Mutating a nanobody against a DUF4399 domain-containing protein

The nanobody covered a surface made mostly of loops on its target, a DUF4399 domain-containing protein from Pseudomonadota. The patch combined a nonpolar stretch of prolines, isoleucine and leucine with a nearby methionine, a glutamine on a strand and several charged side chains. All structures and binding outcomes here were computed from modeled complexes, and none was measured.

Target sequence: MFSRMNKLFIAMLWLALYAPQINAGTPAPDGVMLYIISPANGEQVNSPVTVRFGLKGMGVAPAGIEREKTGHHHLLIDVEAMPAMDKPLPSDENHRHFGGGQTEVTLDLAKGSHTLQLVLGDKDHIPFDPPILSEKITITVK

Starting nanobody: EVQLLESGGGEVQPGGSLRLSCAASGFTLSDYWMHWYRQAPGKQREWVSTISRDGSTYYASSVKGRFTISRDNAKNTLYLQMSSLRAEDTAVYYCAKNPQKGAGFGGAKYWGQGTLVTVKP

Predicted complex (target, then binder):
């Protein structure tokens, strides 16, 4: 009788310890600014275009590295609906991962208008909480 | 001189709707990234939604599809339309302004006093 009750009590206590923790992501440090160095908003460019990434107030580290105040760039290309901010960002032609800590990319873009925006990812490709985003820019490929 | 005044909180049944307002003074609201945050009892303040200077909107996954951030630049007022409210949405809701015009989530923010939203069980 006591053994079963004690096991149930211990199991309930262990389940409480393992209860899902709702994490909104790695906390964003104060004083962080994420930005596109080039091209500038409104710029007319030729393809291929080199997009250069900026970060102030944090260090750039590869994905998988556990280090305070570090992250890596993700580039959103022509993304209107932001992906979920509480899980790893998608990886496709419109959601580019730079998990090696790269700070630029050269893109082949079709003629016309495109939007570019950066999101900073933590070691697991999950956006920070609150998310660290750049201004969204619009460029025109000639 | 910067002031943010939230209103529109109250009690609502699950599945109900509320519209929060944040009247801004001392600055032009559309020149800044503006945010809604909330704080439930015993929890840390959490980000809810953001509207950027160009009008792009961003949502925490817990509210996406149910909440809509918007603004009326003529009234210098930020809004949060909340729909399909759940018990988990019970919190004090705060309007927040970045200290500078650029994008960013770092640094001190200017905060309103908050407005209480209670979703009854």

Numbering runs sequentially along each chain, not by an antibody scheme. At the start, the binder's W33 in CDR1 lay against target L133, S134 and E135. Target E135 also took hydrogen bonds from binder W33 and the backbone of A103, and a salt bridge from R53. Binder Y58 rested on target M82 and L133 and hydrogen-bonded to Q117, while binder W47 and F105 covered target P130 and P131. Each step was made on the best design so far, called the template, and compared with it.

Step 1 was G102M in CDR3, and predicted binding afterward was about the same. The glycine had only grazed target E135, whereas methionine lay against it. Meanwhile, binder A103 lost its packing on target S134 and E135, so the gain and loss may have canceled. The mutation was not kept.

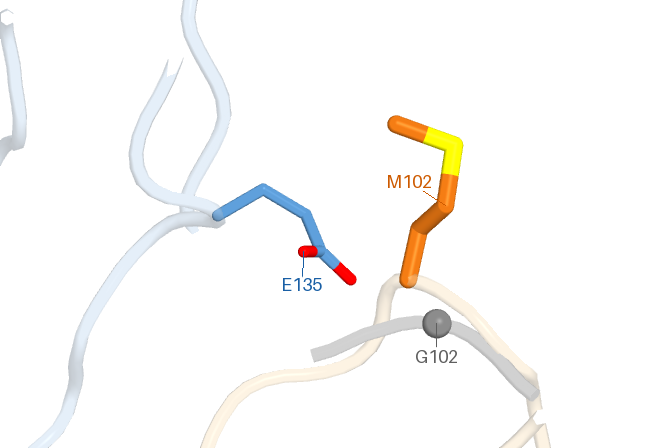
G102M beside target E135, with the old residue in gray, the new side chain in orange and the target in blue. Here and below, any dashes link polar atoms that lie close in one sampled model; the text goes by what most predictions agree on, which may be fewer bonds.

Step 2, R53Y+Y59H+A103V+F105W, greatly weakened the predicted association relative to the template. The set removed the binder's salt bridge to target E135, enlarged the CDR3 residues lying along target P130 to E135, and altered binder Y59, which had only brushed target M85. The complex could no longer be modeled reliably, and no single mutation could be blamed. The template stayed.

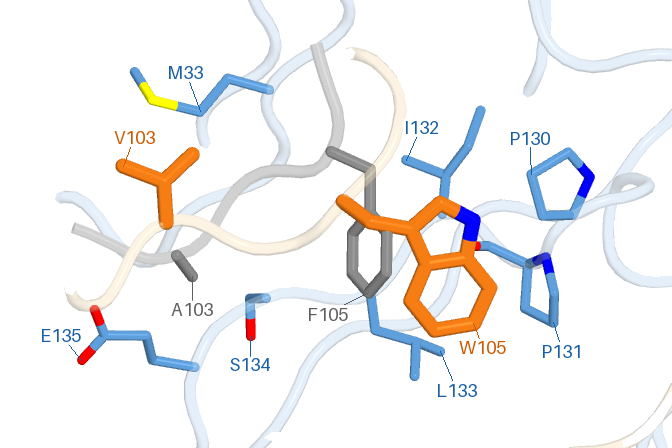
F105W and A103V with target M33 and the stretch from P130 to E135.

Carrying R53Y+S56Y+Y58K+G107E in step 3, the binder was severely impaired in predicted binding, with no dependable placement on the target. Both R53 and Y58 of CDR2 were gone, and binder position 107, previously at the edge of target D30 and G31, now held a negative charge. Lost contacts and repulsion were both plausible causes, and the set was dropped.

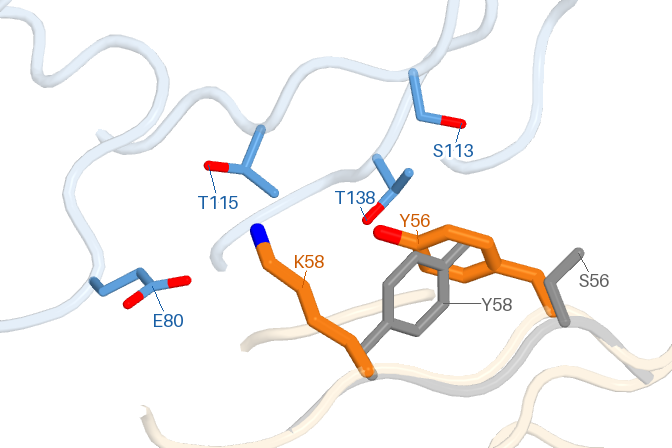
Y58K and S56Y, with the old binder laid onto the new pose, near target E80, S113, T115 and T138.

Once S56K was introduced in step 4, the nanobody became a much weaker binder in the prediction. This CDR2 serine had sat just within reach of target K136. Placing another lysine there may have caused charge repulsion, although the resulting model was too uncertain to show it. Serine stayed.

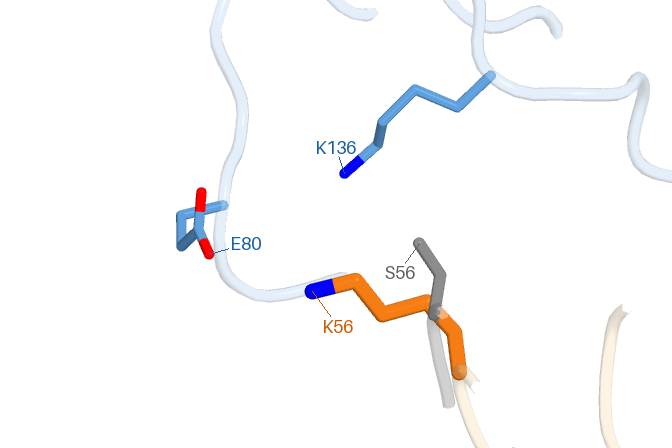
S56K with target E80 and K136.

Taken on its own in step 5, R53H appeared to strongly disfavor modeled binding. Arginine had paired with target E135, and with histidine no convincing complex emerged. Histidine is shorter and mostly uncharged at neutral pH, so it probably could not replace that salt bridge. The template kept R53.

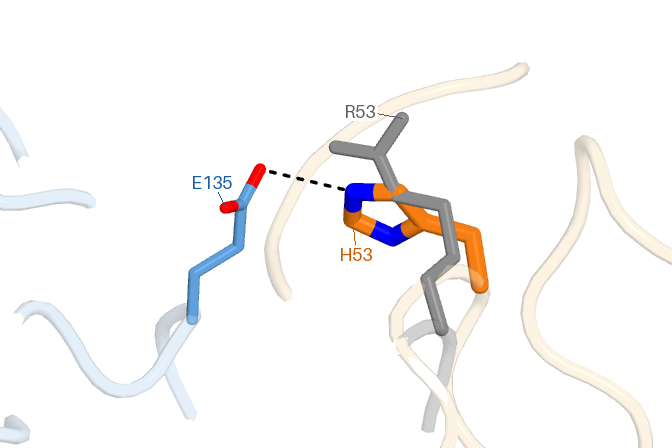
R53H with target E135.

Step 6 was Y58K alone, after which predicted binding was far weaker and the binder's placement uncertain. Tyrosine had offered a ring to the nonpolar target residues M82 and L133, along with a hydrogen bond to Q117. A flexible, charged lysine was presumably a poor match for that surface, and it was not carried forward.

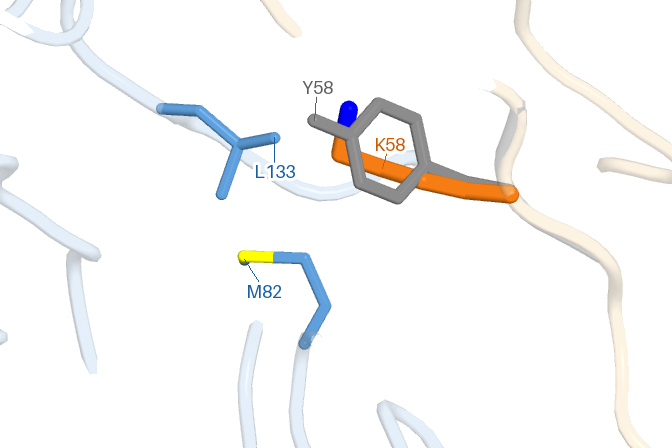
Y58K, with the old binder laid onto the new pose, beside target M82 and L133.

Relative to the template, D54S in step 7 did not appreciably alter the predicted association. The CDR2 aspartate had only skimmed target K136, and serine made no lasting contact. Those opposite charges apparently contributed little, and the template was left as it was.

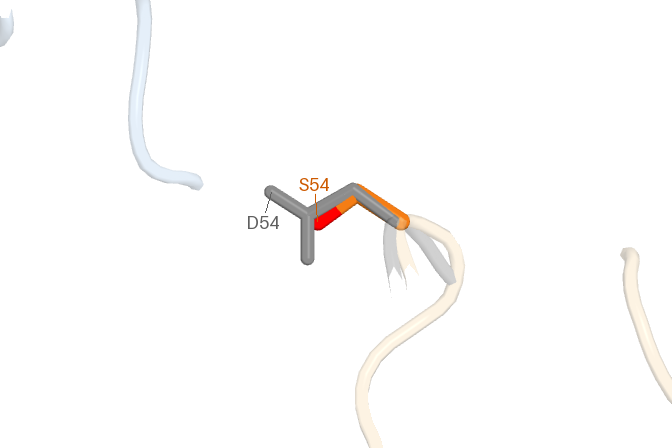
D54S, with the old binder laid onto the new pose and no target residue close enough to draw.

With Y58H in step 8, the binder was heavily impaired in computed binding. Histidine still lay on target L133 but lost M82 and the hydrogen bond to Q117. Binder K64 also lost its hydrogen bond to the target M82 backbone, and binder A103 stopped packing on target S134 and E135. The smaller, more polar ring seemed unable to span the site, so tyrosine remained.

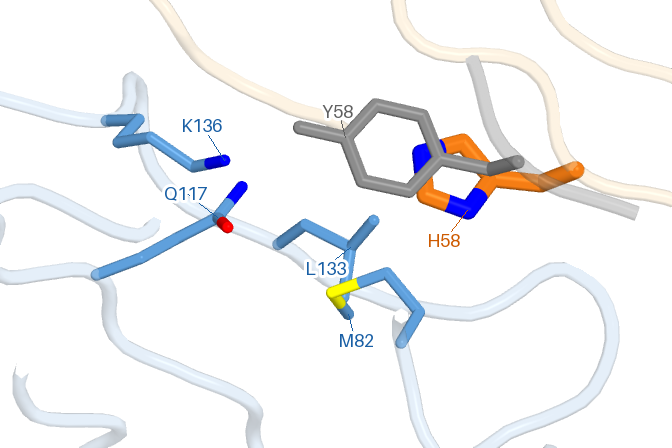
Y58H among target M82, Q117, L133 and K136.

Once S56Q went in at step 9, the nanobody was predicted to be neither noticeably tighter nor weaker. Like serine, glutamine made only marginal contact with target K136, and it was not adopted. Tolerance of this longer, neutral side chain suggested that lysine's problem had been charge more than size.

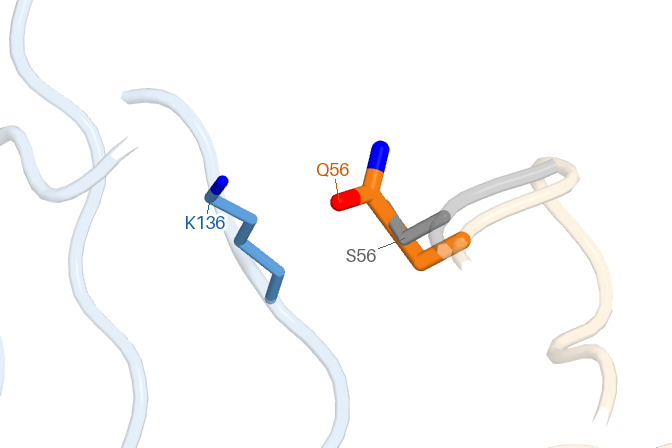
S56Q beside target K136.

By itself, G106N in step 10 appeared to favor predicted binding. The CDR3 glycine had lightly touched target P29 through V32, and asparagine did much the same with D30 through V32. Binder W33 lost its packing on target S134, as did binder F105 on target L133. These contacts did not explain the improvement, but the G106N design became the template.

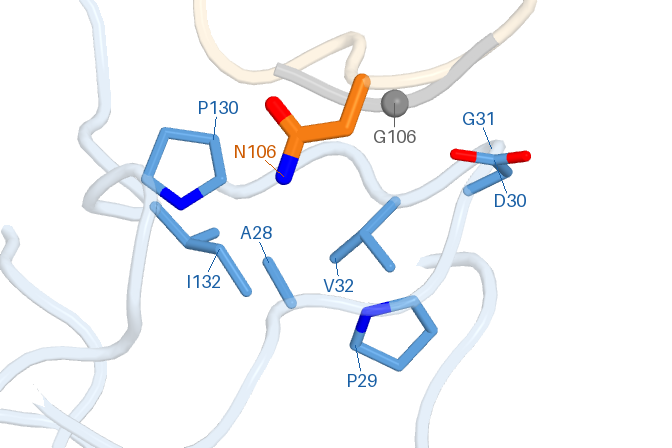
G106N with target A28 through V32, P130 and I132.

Predicted binding after Y58L, step 11, was weaker than that of the new template. Leucine preserved the packing on target M82 and L133 but could not hydrogen-bond to Q117, and binder K64 again lost its bond to the target M82 backbone. Nonpolar bulk apparently did only part of tyrosine's job, and the mutation was discarded.

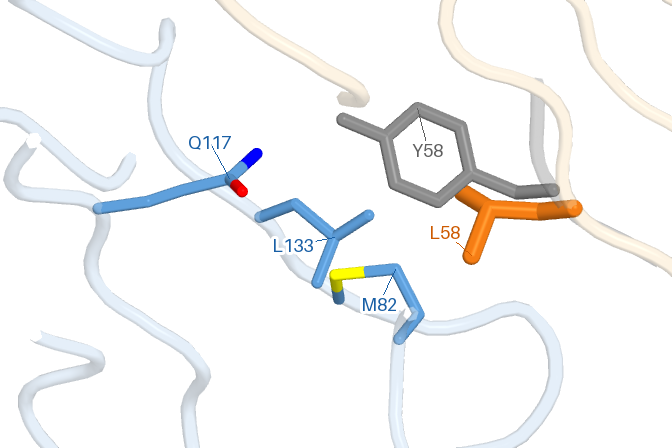
Y58L with target M82, Q117 and L133.

Relative to the template, G104F+F105V+G107N+A108S in step 12 strengthened the modeled association. Binder G104 had hardly engaged the target, whereas phenylalanine lay on target P130, P131 and L133 and formed a backbone-to-backbone hydrogen bond with L133. Binder position 105 traded a backbone hydrogen bond with target V32 for packing on G31. The new N107 only brushed target G31, and position 108 still had no stable contact.

Elsewhere, binder N106 gained a hydrogen bond to the target A28 backbone and packing on P130, and binder W33 regained target S134. Moving the aromatic ring one position earlier may have seated CDR3 better, but no mutation was tested separately. All four entered the template.

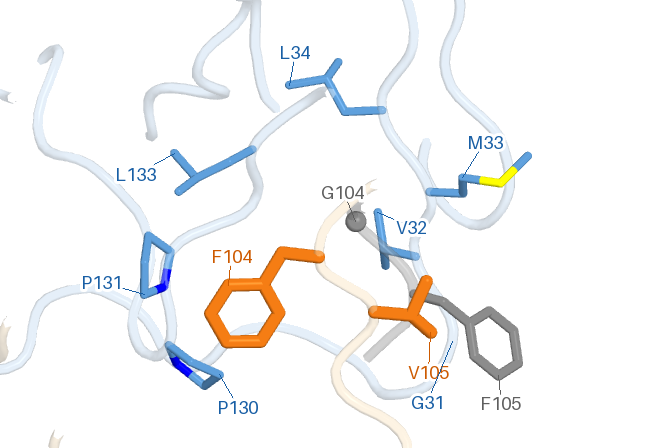
G104F and F105V with target G31 through L34, P130, P131 and L133.

Carrying Y58E in step 13, the binder was sharply impaired in predicted binding and could not be placed with confidence. Glutamate put a charge where tyrosine had covered target M82 and L133, and shedding its water there would probably be costly. Tyrosine was retained.

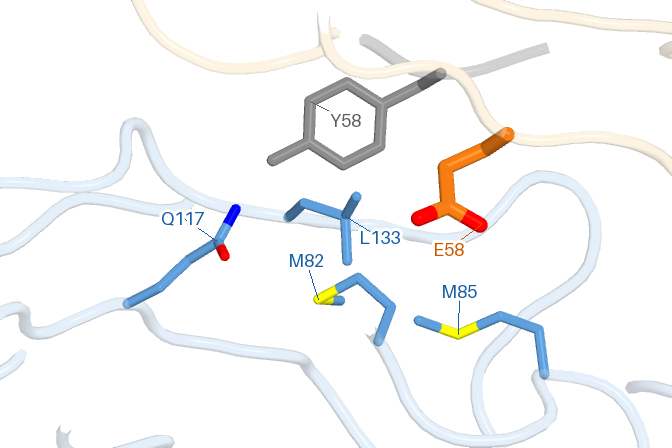
Y58E with target M82, M85, Q117 and L133.

Once N106G restored the original glycine in step 14, the nanobody became a tighter binder in the prediction. Asparagine had been hydrogen-bonding to target A28, D30 and G31 and resting on P130, whereas glycine merely grazed D30 and G31. Binder F104 shifted from the target prolines onto G31 and lost its backbone bond to L133. Binder V105 gained a backbone bond with target G31, and binder A103 settled on target S134.

Glycine's flexibility may have suited the remodeled CDR3, even though asparagine had been favored in the earlier loop. The best residue at this position seemed to depend on its neighbors. This design became the template.

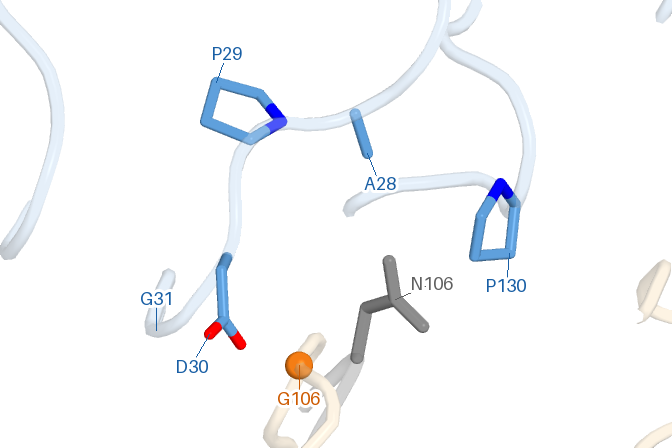
N106G with target A28 through G31 and P130.

Taken as a set in step 15, W33I+G102R+A103F+N107R appeared to strongly disfavor predicted binding, and the binder shifted on the target. Isoleucine kept none of tryptophan's contacts with target L133, S134 and E135, and binder R102 found no steady partner. Binder F103 lay on target M33 and Y35 instead of S134, while R107 lost the hold that asparagine had on target D30. Binder F104 and V105 also lost their packing and backbone bond, respectively, with target G31. Removing the tryptophan plausibly mattered, but its effect was not isolated. The set was rejected.

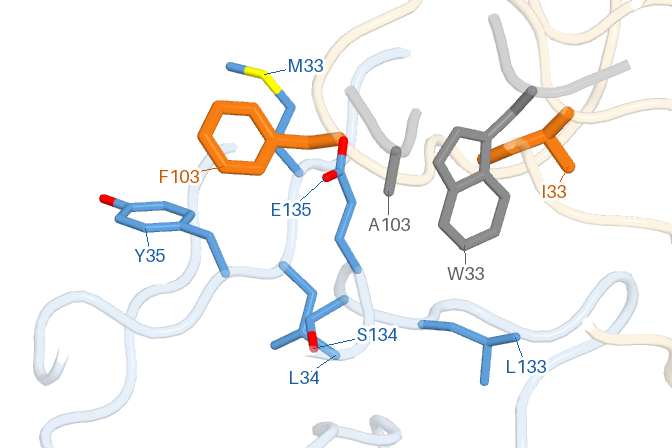
A103F and W33I with target M33 through Y35 and L133 through E135.

The best design overall came from step 14. It differed from the start by G104F+F105V+G107N+A108S, since G106N had been reversed. Its predicted binding was far better than the starting nanobody's, and its interface was modeled with confidence.

Final nanobody: EVQLLESGGGEVQPGGSLRLSCAASGFTLSDYWMHWYRQAPGKQREWVSTISRDGSTYYASSVKGRFTISRDNAKNTLYLQMSSLRAEDTAVYYCAKNPQKGAFVGNSKYWGQGTLVTVKP

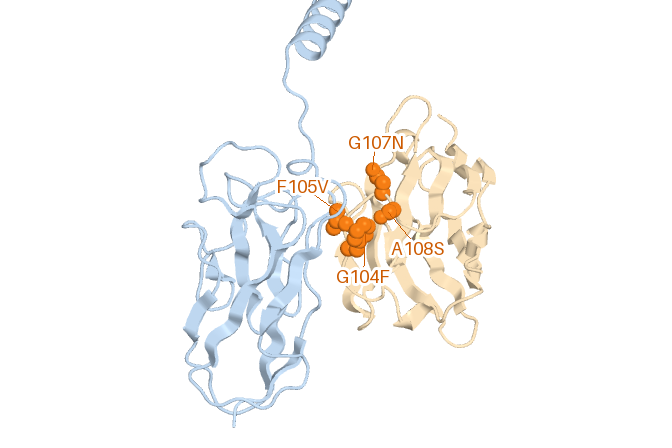
The whole final complex, with the target in pale blue, the binder in pale orange and side chains that differ from the start as orange spheres.

For this target, the predictions favored keeping the core of CDR2. Binder position 53 did best as arginine, long and positive enough to pair with target E135. Position 58 did best as tyrosine, which covered target M82 and L133 while hydrogen-bonding to Q117. Position 56 suited a neutral polar residue, with serine hydrogen-bonding to target K136 in the final model. Binder W33 on target L133 to E135 and framework W47 on target P130 and P131 supplied broad aromatic surfaces, though neither was mutated alone.

The predicted gains came in CDR3, where the favored loop had alanine at 103 against target S134, phenylalanine at 104 on target G31, a flexible glycine at 106 and asparagine at 107 against target D30. Its valine at 105 lay on target P130 and I132 and paired its backbone with G31 and V32. The predictions argued against histidine at binder position 53, lysine at 56, and charged or smaller replacements at 58, and, less conclusively, against combinations that enlarged A103 or removed W33.